Redesigning a minibinder for sigma C

The target was RNA polymerase factor sigma C from Bacillaceae.

Target sequence: MCDKREHQGDKSNRELLVELMESYGDMVLRVAFTYVKERQLAEDISQEVFIRCYQSLDSFENRSSYKSWLYRITVNCCKDYVKSWSFRNLISKSLVKESDQNIDAVDSQVVKKEERDLLFKQVLKLSVKLREVLIFYYYEDLTVDEAANVLEVNPNTVKSRLYRARKALKNHLEGGMVLEK

Starting minibinder sequence: SIAEELIQLARDIADEIERAMENPEDVDASQLDKLIVAAVILDLYGGDSDRGLMRRLRRIYFRLKRIFFRASRR

All structures and binding changes described here were predicted by computer, not measured.

The first variant carried L35Y, in the binder's second helix. L35 rested against the target's Y139 and hydrogen-bonded to it through its own backbone. Predicted affinity after L35Y stood below that of the starting design, which remained the running best. The tyrosine still touched Y139, but the hydrogen bond disappeared, the binder shifted, and its A39 and M54 lost contact with Y139. The larger ring probably did not fit among the side chains already gathered there.

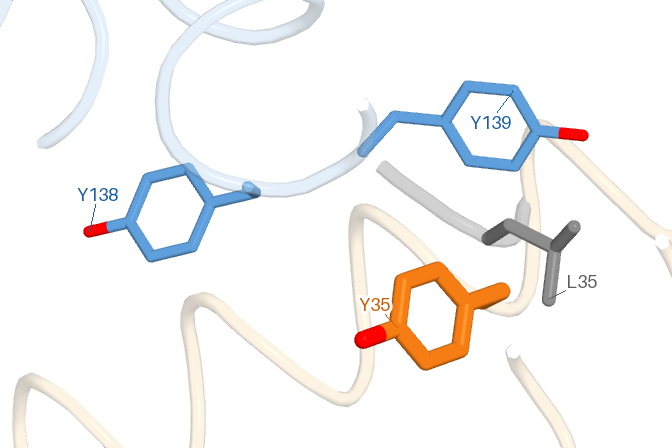
L35Y beside the target's Y138 and Y139, with the old side chain in gray, the new one in orange and target residues in blue. Throughout, dashed lines are the polar contacts of just the one model drawn; the text counts only contacts that most of the models share.

Further along that helix, D43I replaced an aspartate that formed a hydrogen bond with the target's Y138 and a salt bridge with its R166. The prediction marked this replacement as strongly affinity-reducing, and it was dropped. The variant could not be placed reliably on the target, so there were no new contacts to read. Isoleucine has neither a charge nor a hydrogen-bonding side chain, and losing both polar links was the likely cause.

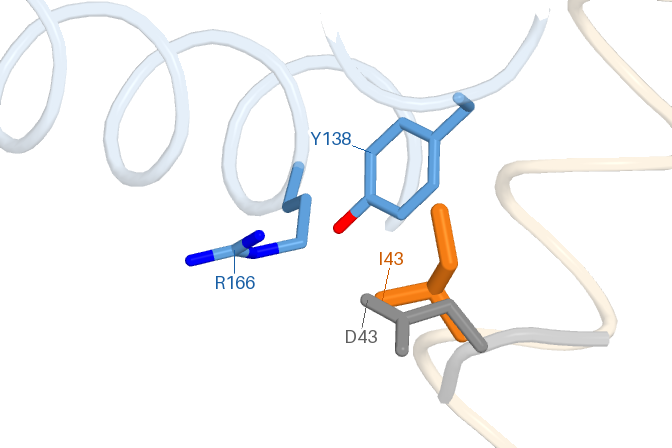
D43I, shown with the target's Y138 and R166.

V40I enlarged a second-helix valine that sat against the target's L134, R166 and L169. The replacement was roughly neutral for computed affinity, so valine stayed. Isoleucine touched the same residues, suggesting that this largely hydrophobic patch could accommodate an extra carbon but offered little in return.

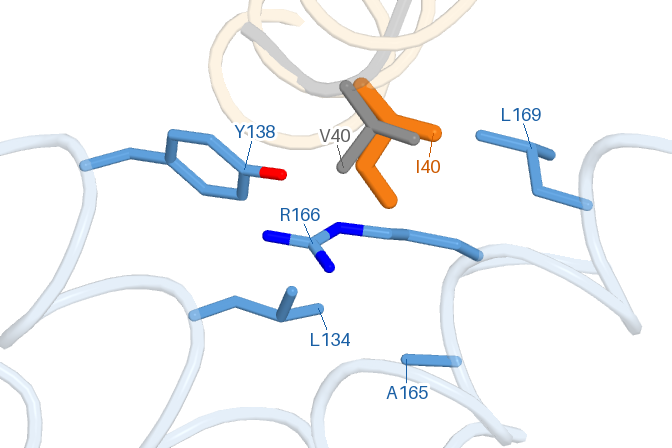
V40I among the target's L134, R166 and L169.

A29E put an acidic side chain in place of a second-helix alanine that touched the target's K37. It strengthened predicted binding, and the variant became the running best. A salt bridge to K37 would have been a natural explanation, but E29 had no consistent partner on the target. Instead the binder shifted, losing a salt bridge from its K65 to the target's D26 and a hydrogen bond from its F68 backbone to the target's R39. These contacts did not explain the gain.

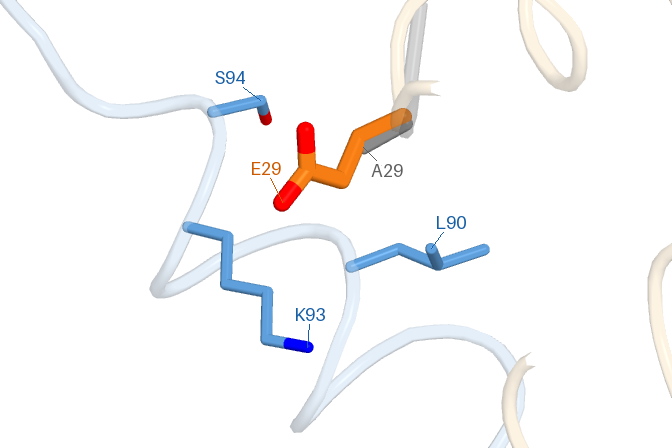
A29E with the target's L90, K93 and S94, the old binder overlaid on the new pose.

Next came A39K, at a second-helix alanine lying against the target's Y138 and Y139. As for this variant, it was expected to bind worse, and it was set aside. The lysine made a hydrogen bond to the backbone of Y138 and a salt bridge with the target's D141. However, the binder moved, and its L35 lost both its packing and its hydrogen bond with Y139. The new polar links apparently could not make up for the close fit that a small residue allowed.

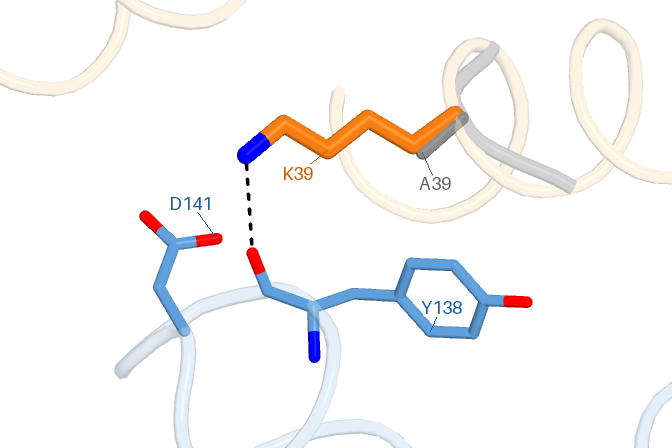
A39K with the target's Y138 and D141, the old binder overlaid on the new pose.

In the third helix, F68Y added a hydroxyl to a ring that, in the running best, leaned on the target's W85. Modelled affinity after F68Y fell far below that of the running best, so phenylalanine was retained. Y68 lay against the target's F33 and R39, with its backbone hydrogen-bonded to R39, much as F68 had in the starting design. The ring had changed partners, but nothing in its new contacts clearly accounted for so large a loss.

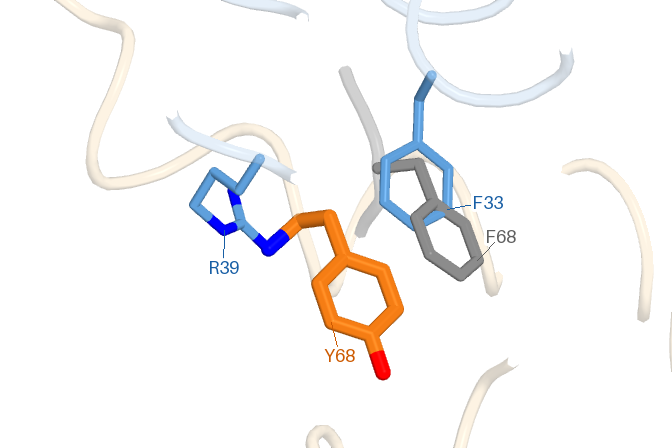
F68Y with the target's F33 and R39, the old binder overlaid on the new pose.

K65M removed a positive charge from the third helix, where the lysine touched the target's L41, Y81 and W85 and formed a salt bridge with its E140. In the prediction this was a strongly affinity-enhancing replacement, and it joined A29E in the running best. The binder shifted again, bringing M65 against the target's R30 and F33, and the binder's F69 against the target's F33, R39 and A42. An uncharged side chain plausibly suited this surface, since it could lie beside an aromatic ring and an arginine without the repulsion a lysine would meet.

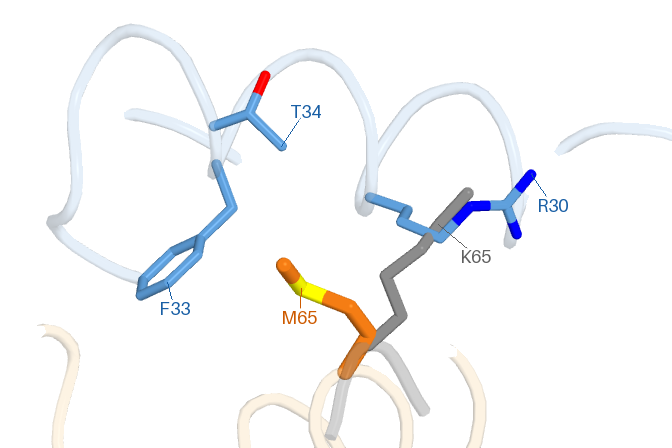
K65M with the target's R30, F33 and T34, the old binder overlaid on the new pose.

One helical turn away, F62H exchanged a phenylalanine resting on the target's R30 for a smaller, more polar ring. The replacement made little difference to predicted affinity and was not kept. Histidine also rested on R30, so either flat ring seemed adequate for this contact.

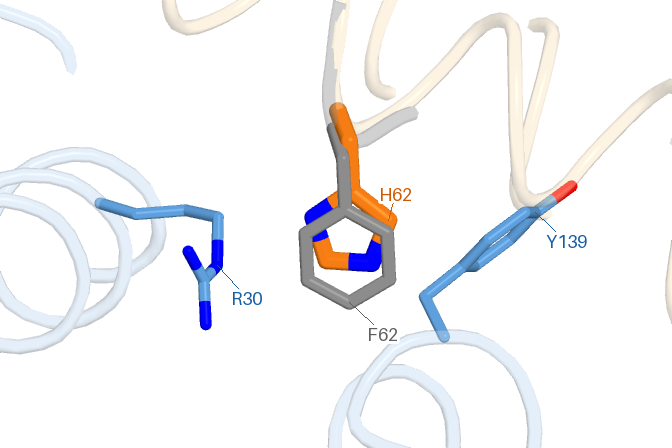
F62H near the target's R30 and Y139.

F68Y was then tried on the design containing M65, in which F68 touched the target's F33. It left computed binding essentially unchanged, and the running best stood. The tyrosine kept the F33 contact and also reached the target's R39. The same replacement had been very costly before K65M, which suggested that its effect depended on the neighboring residues and on how the helix was already seated.

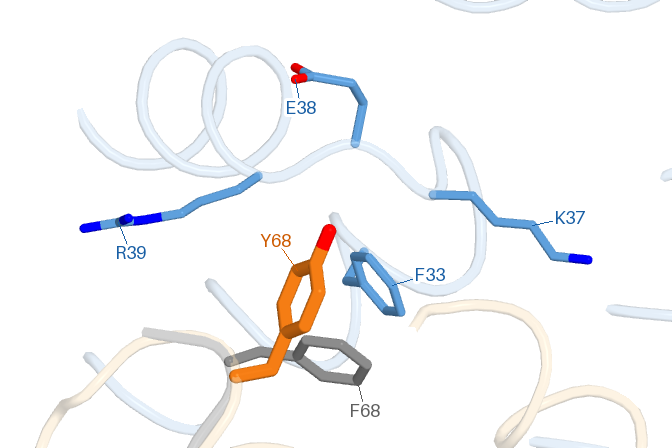
F68Y alongside the target's F33, K37 and R39.

Y61K replaced a third-helix tyrosine that lay against the target's R30, Y139 and E140 and hydrogen-bonded to E140. The upshot was a variant predicted to bind far worse, and it was discarded. Lysine found hydrogen bonds to the target's backbone at Y138 and Y139, plus a salt bridge with its D141, but gave up R30 and E140. The binder's L35 also lost its hold on Y139, and its D33 lost a salt bridge to the target's R131. The broad ring probably supported the surrounding interface in a way that a thin, flexible chain could not.

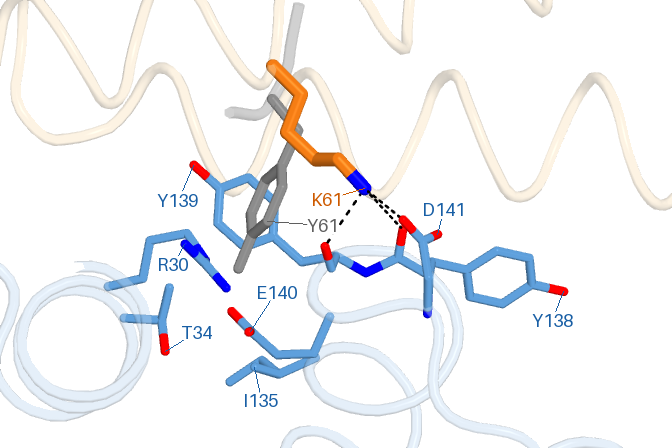
Y61K among the target's R30, Y138, Y139, E140 and D141.

Back in the second helix, D33E lengthened an aspartate that formed salt bridges with the target's K37 and R131. Predicted affinity after D33E was about level with that of the running best, so aspartate stayed. Glutamate kept the bridge to K37, lost the one to R131, and touched the target's V123 and L124. The added packing may have offset the lost charge pair.

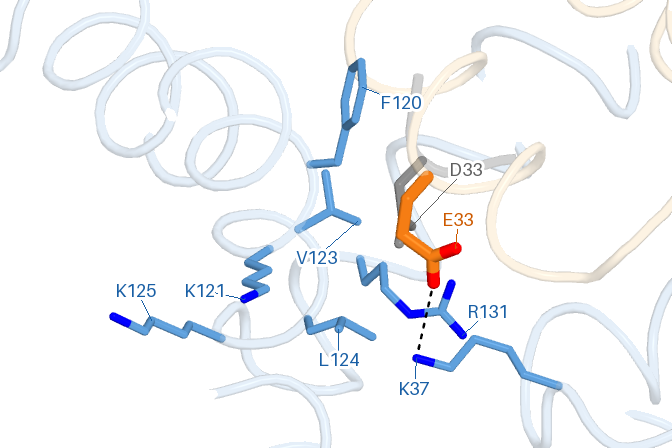
D33E with the target's K37, V123, L124 and R131.

R58L changed a third-helix arginine that lay along the target's Y139 and donated a hydrogen bond to the backbone of its Y138. The computed verdict was sharply reduced affinity, and arginine was retained. No dependable bound arrangement emerged for the variant. Leucine is shorter and its side chain cannot donate a hydrogen bond, so the link to the target's backbone was probably an important anchor.

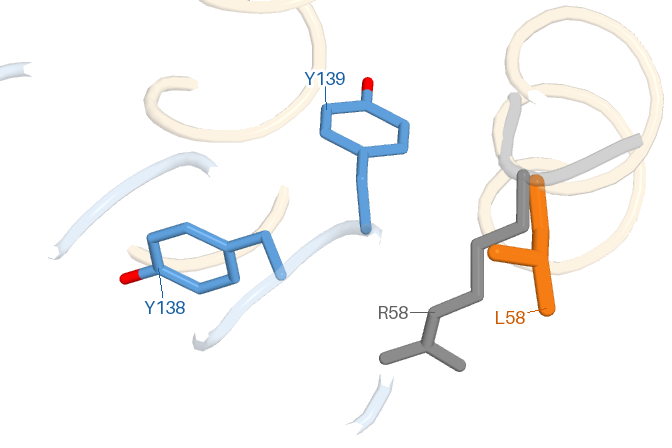
R58L with the target's Y138 and Y139, the variant overlaid on the earlier design's pose.

I36S put a small polar residue in the second helix, where isoleucine nestled against the target's R131, L134 and I135. The replacement greatly reduced modelled affinity and was not carried forward. Of those partners, serine reached only L134. It likely left a hydrophobic patch poorly covered while placing a hydroxyl where there was little to bond with.

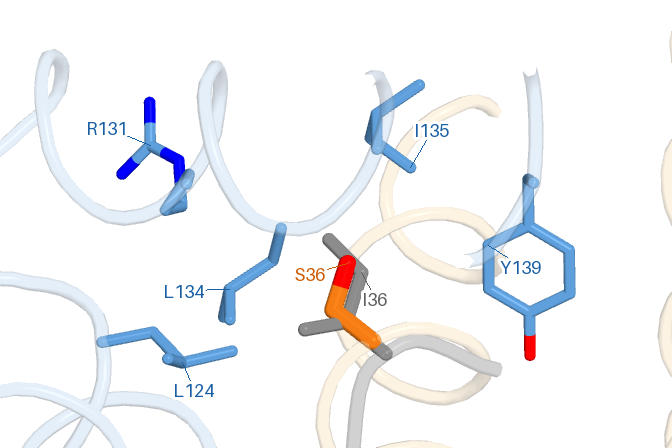
I36S beside the target's R131, L134 and I135.

F68W offered a larger ring at the third-helix position that touched the target's F33. It left predicted binding about where it was, and phenylalanine stayed. Tryptophan still lay on F33, and its backbone formed a hydrogen bond to the target's R39. With M65 present, phenylalanine, tyrosine and tryptophan all performed similarly, perhaps because each supplied an aromatic surface for F33.

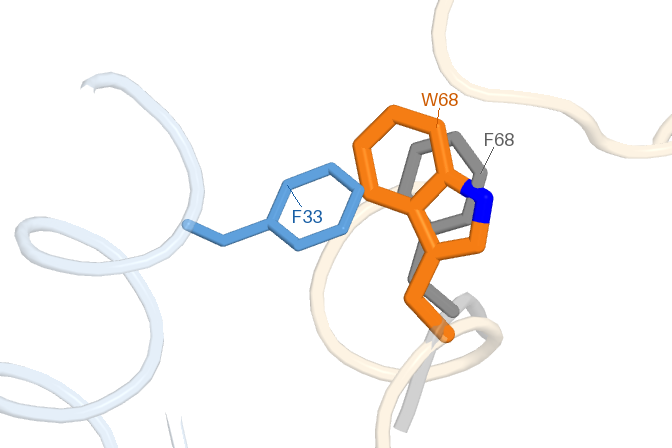
F68W next to the target's F33.

In the first helix, E5R reversed the charge of a glutamate that touched the target's M177. This variant, it turned out, was expected to bind about the same, and it was not adopted. The arginine only grazed the target's E180. Tolerance of such a different side chain suggested that this position contributed little.

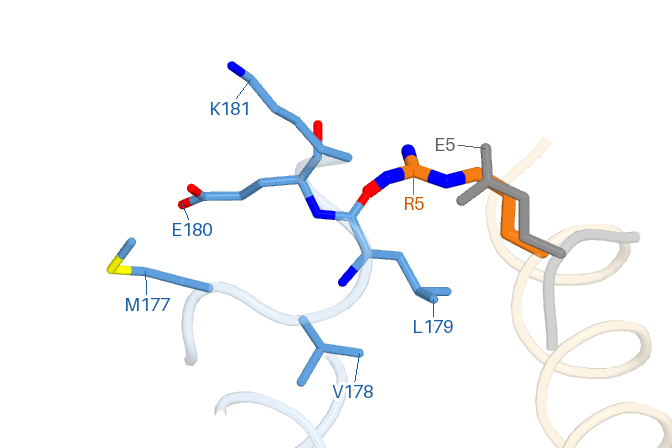
E5R near the target's M177 and E180.

M65V shortened the third-helix methionine that lay against the target's R30 and F33. Computed affinity after M65V stood roughly level with that of the running best, so methionine remained. Valine touched R30 but no longer reached F33. The earlier gain from K65M therefore probably owed more to exchanging lysine for a nonpolar residue than to methionine's particular reach.

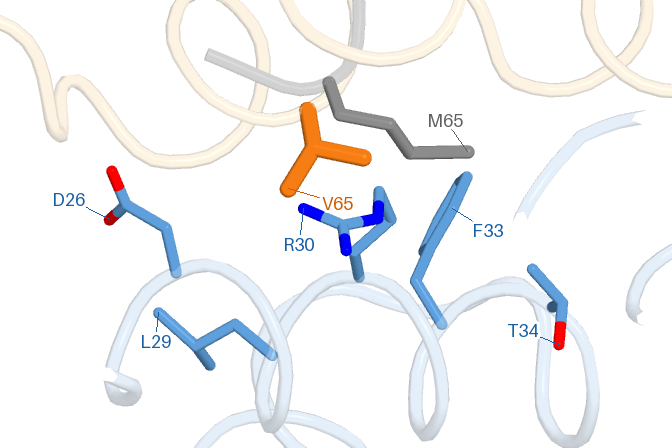
M65V with the target's R30 and F33.

The best design overall carried A29E and K65M. It was predicted to bind far better than the starting design, and its interface was modelled with confidence. In this complex, the binder's E29 rested against the target's F33 and K37.

Final sequence: SIAEELIQLARDIADEIERAMENPEDVDESQLDKLIVAAVILDLYGGDSDRGLMRRLRRIYFRLMRIFFRASRR

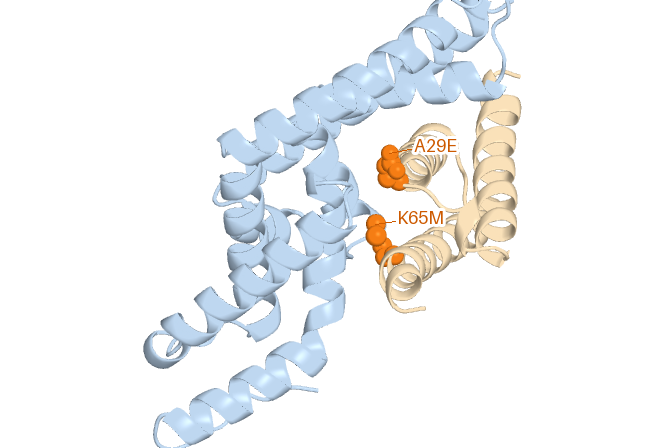
The whole final complex, with the target in pale blue, the binder in pale orange and the side chains from A29E and K65M as orange spheres.

Taken together, the predictions favored a binder whose second and third helices closed around the target's Y138 and Y139. On the binder, that meant leucine at 35 and a small residue at 39, backed by D43 pairing with the target's Y138 and R166, R58 reaching the Y138 backbone, and Y61 spanning the target's R30, Y139 and E140. They also favored hydrophobic bulk over the target's L134 and its neighbors, supplied by isoleucine at binder position 36 and either valine or isoleucine at 40.

Near the target's R30 and F33, the preference was for a nonpolar residue at binder position 65, and with methionine there, any of the aromatic rings tried at 68 served. Glutamate was favored over alanine at 29 for reasons that remained unclear, while positions 5, 33 and 62 tolerated the replacements tried. The predictions argued against larger side chains at 35 and 39, a small polar one at 36, hydrophobic replacements for D43 and R58, and lysine at 39, 61 or 65, even when that lysine made a salt bridge of its own.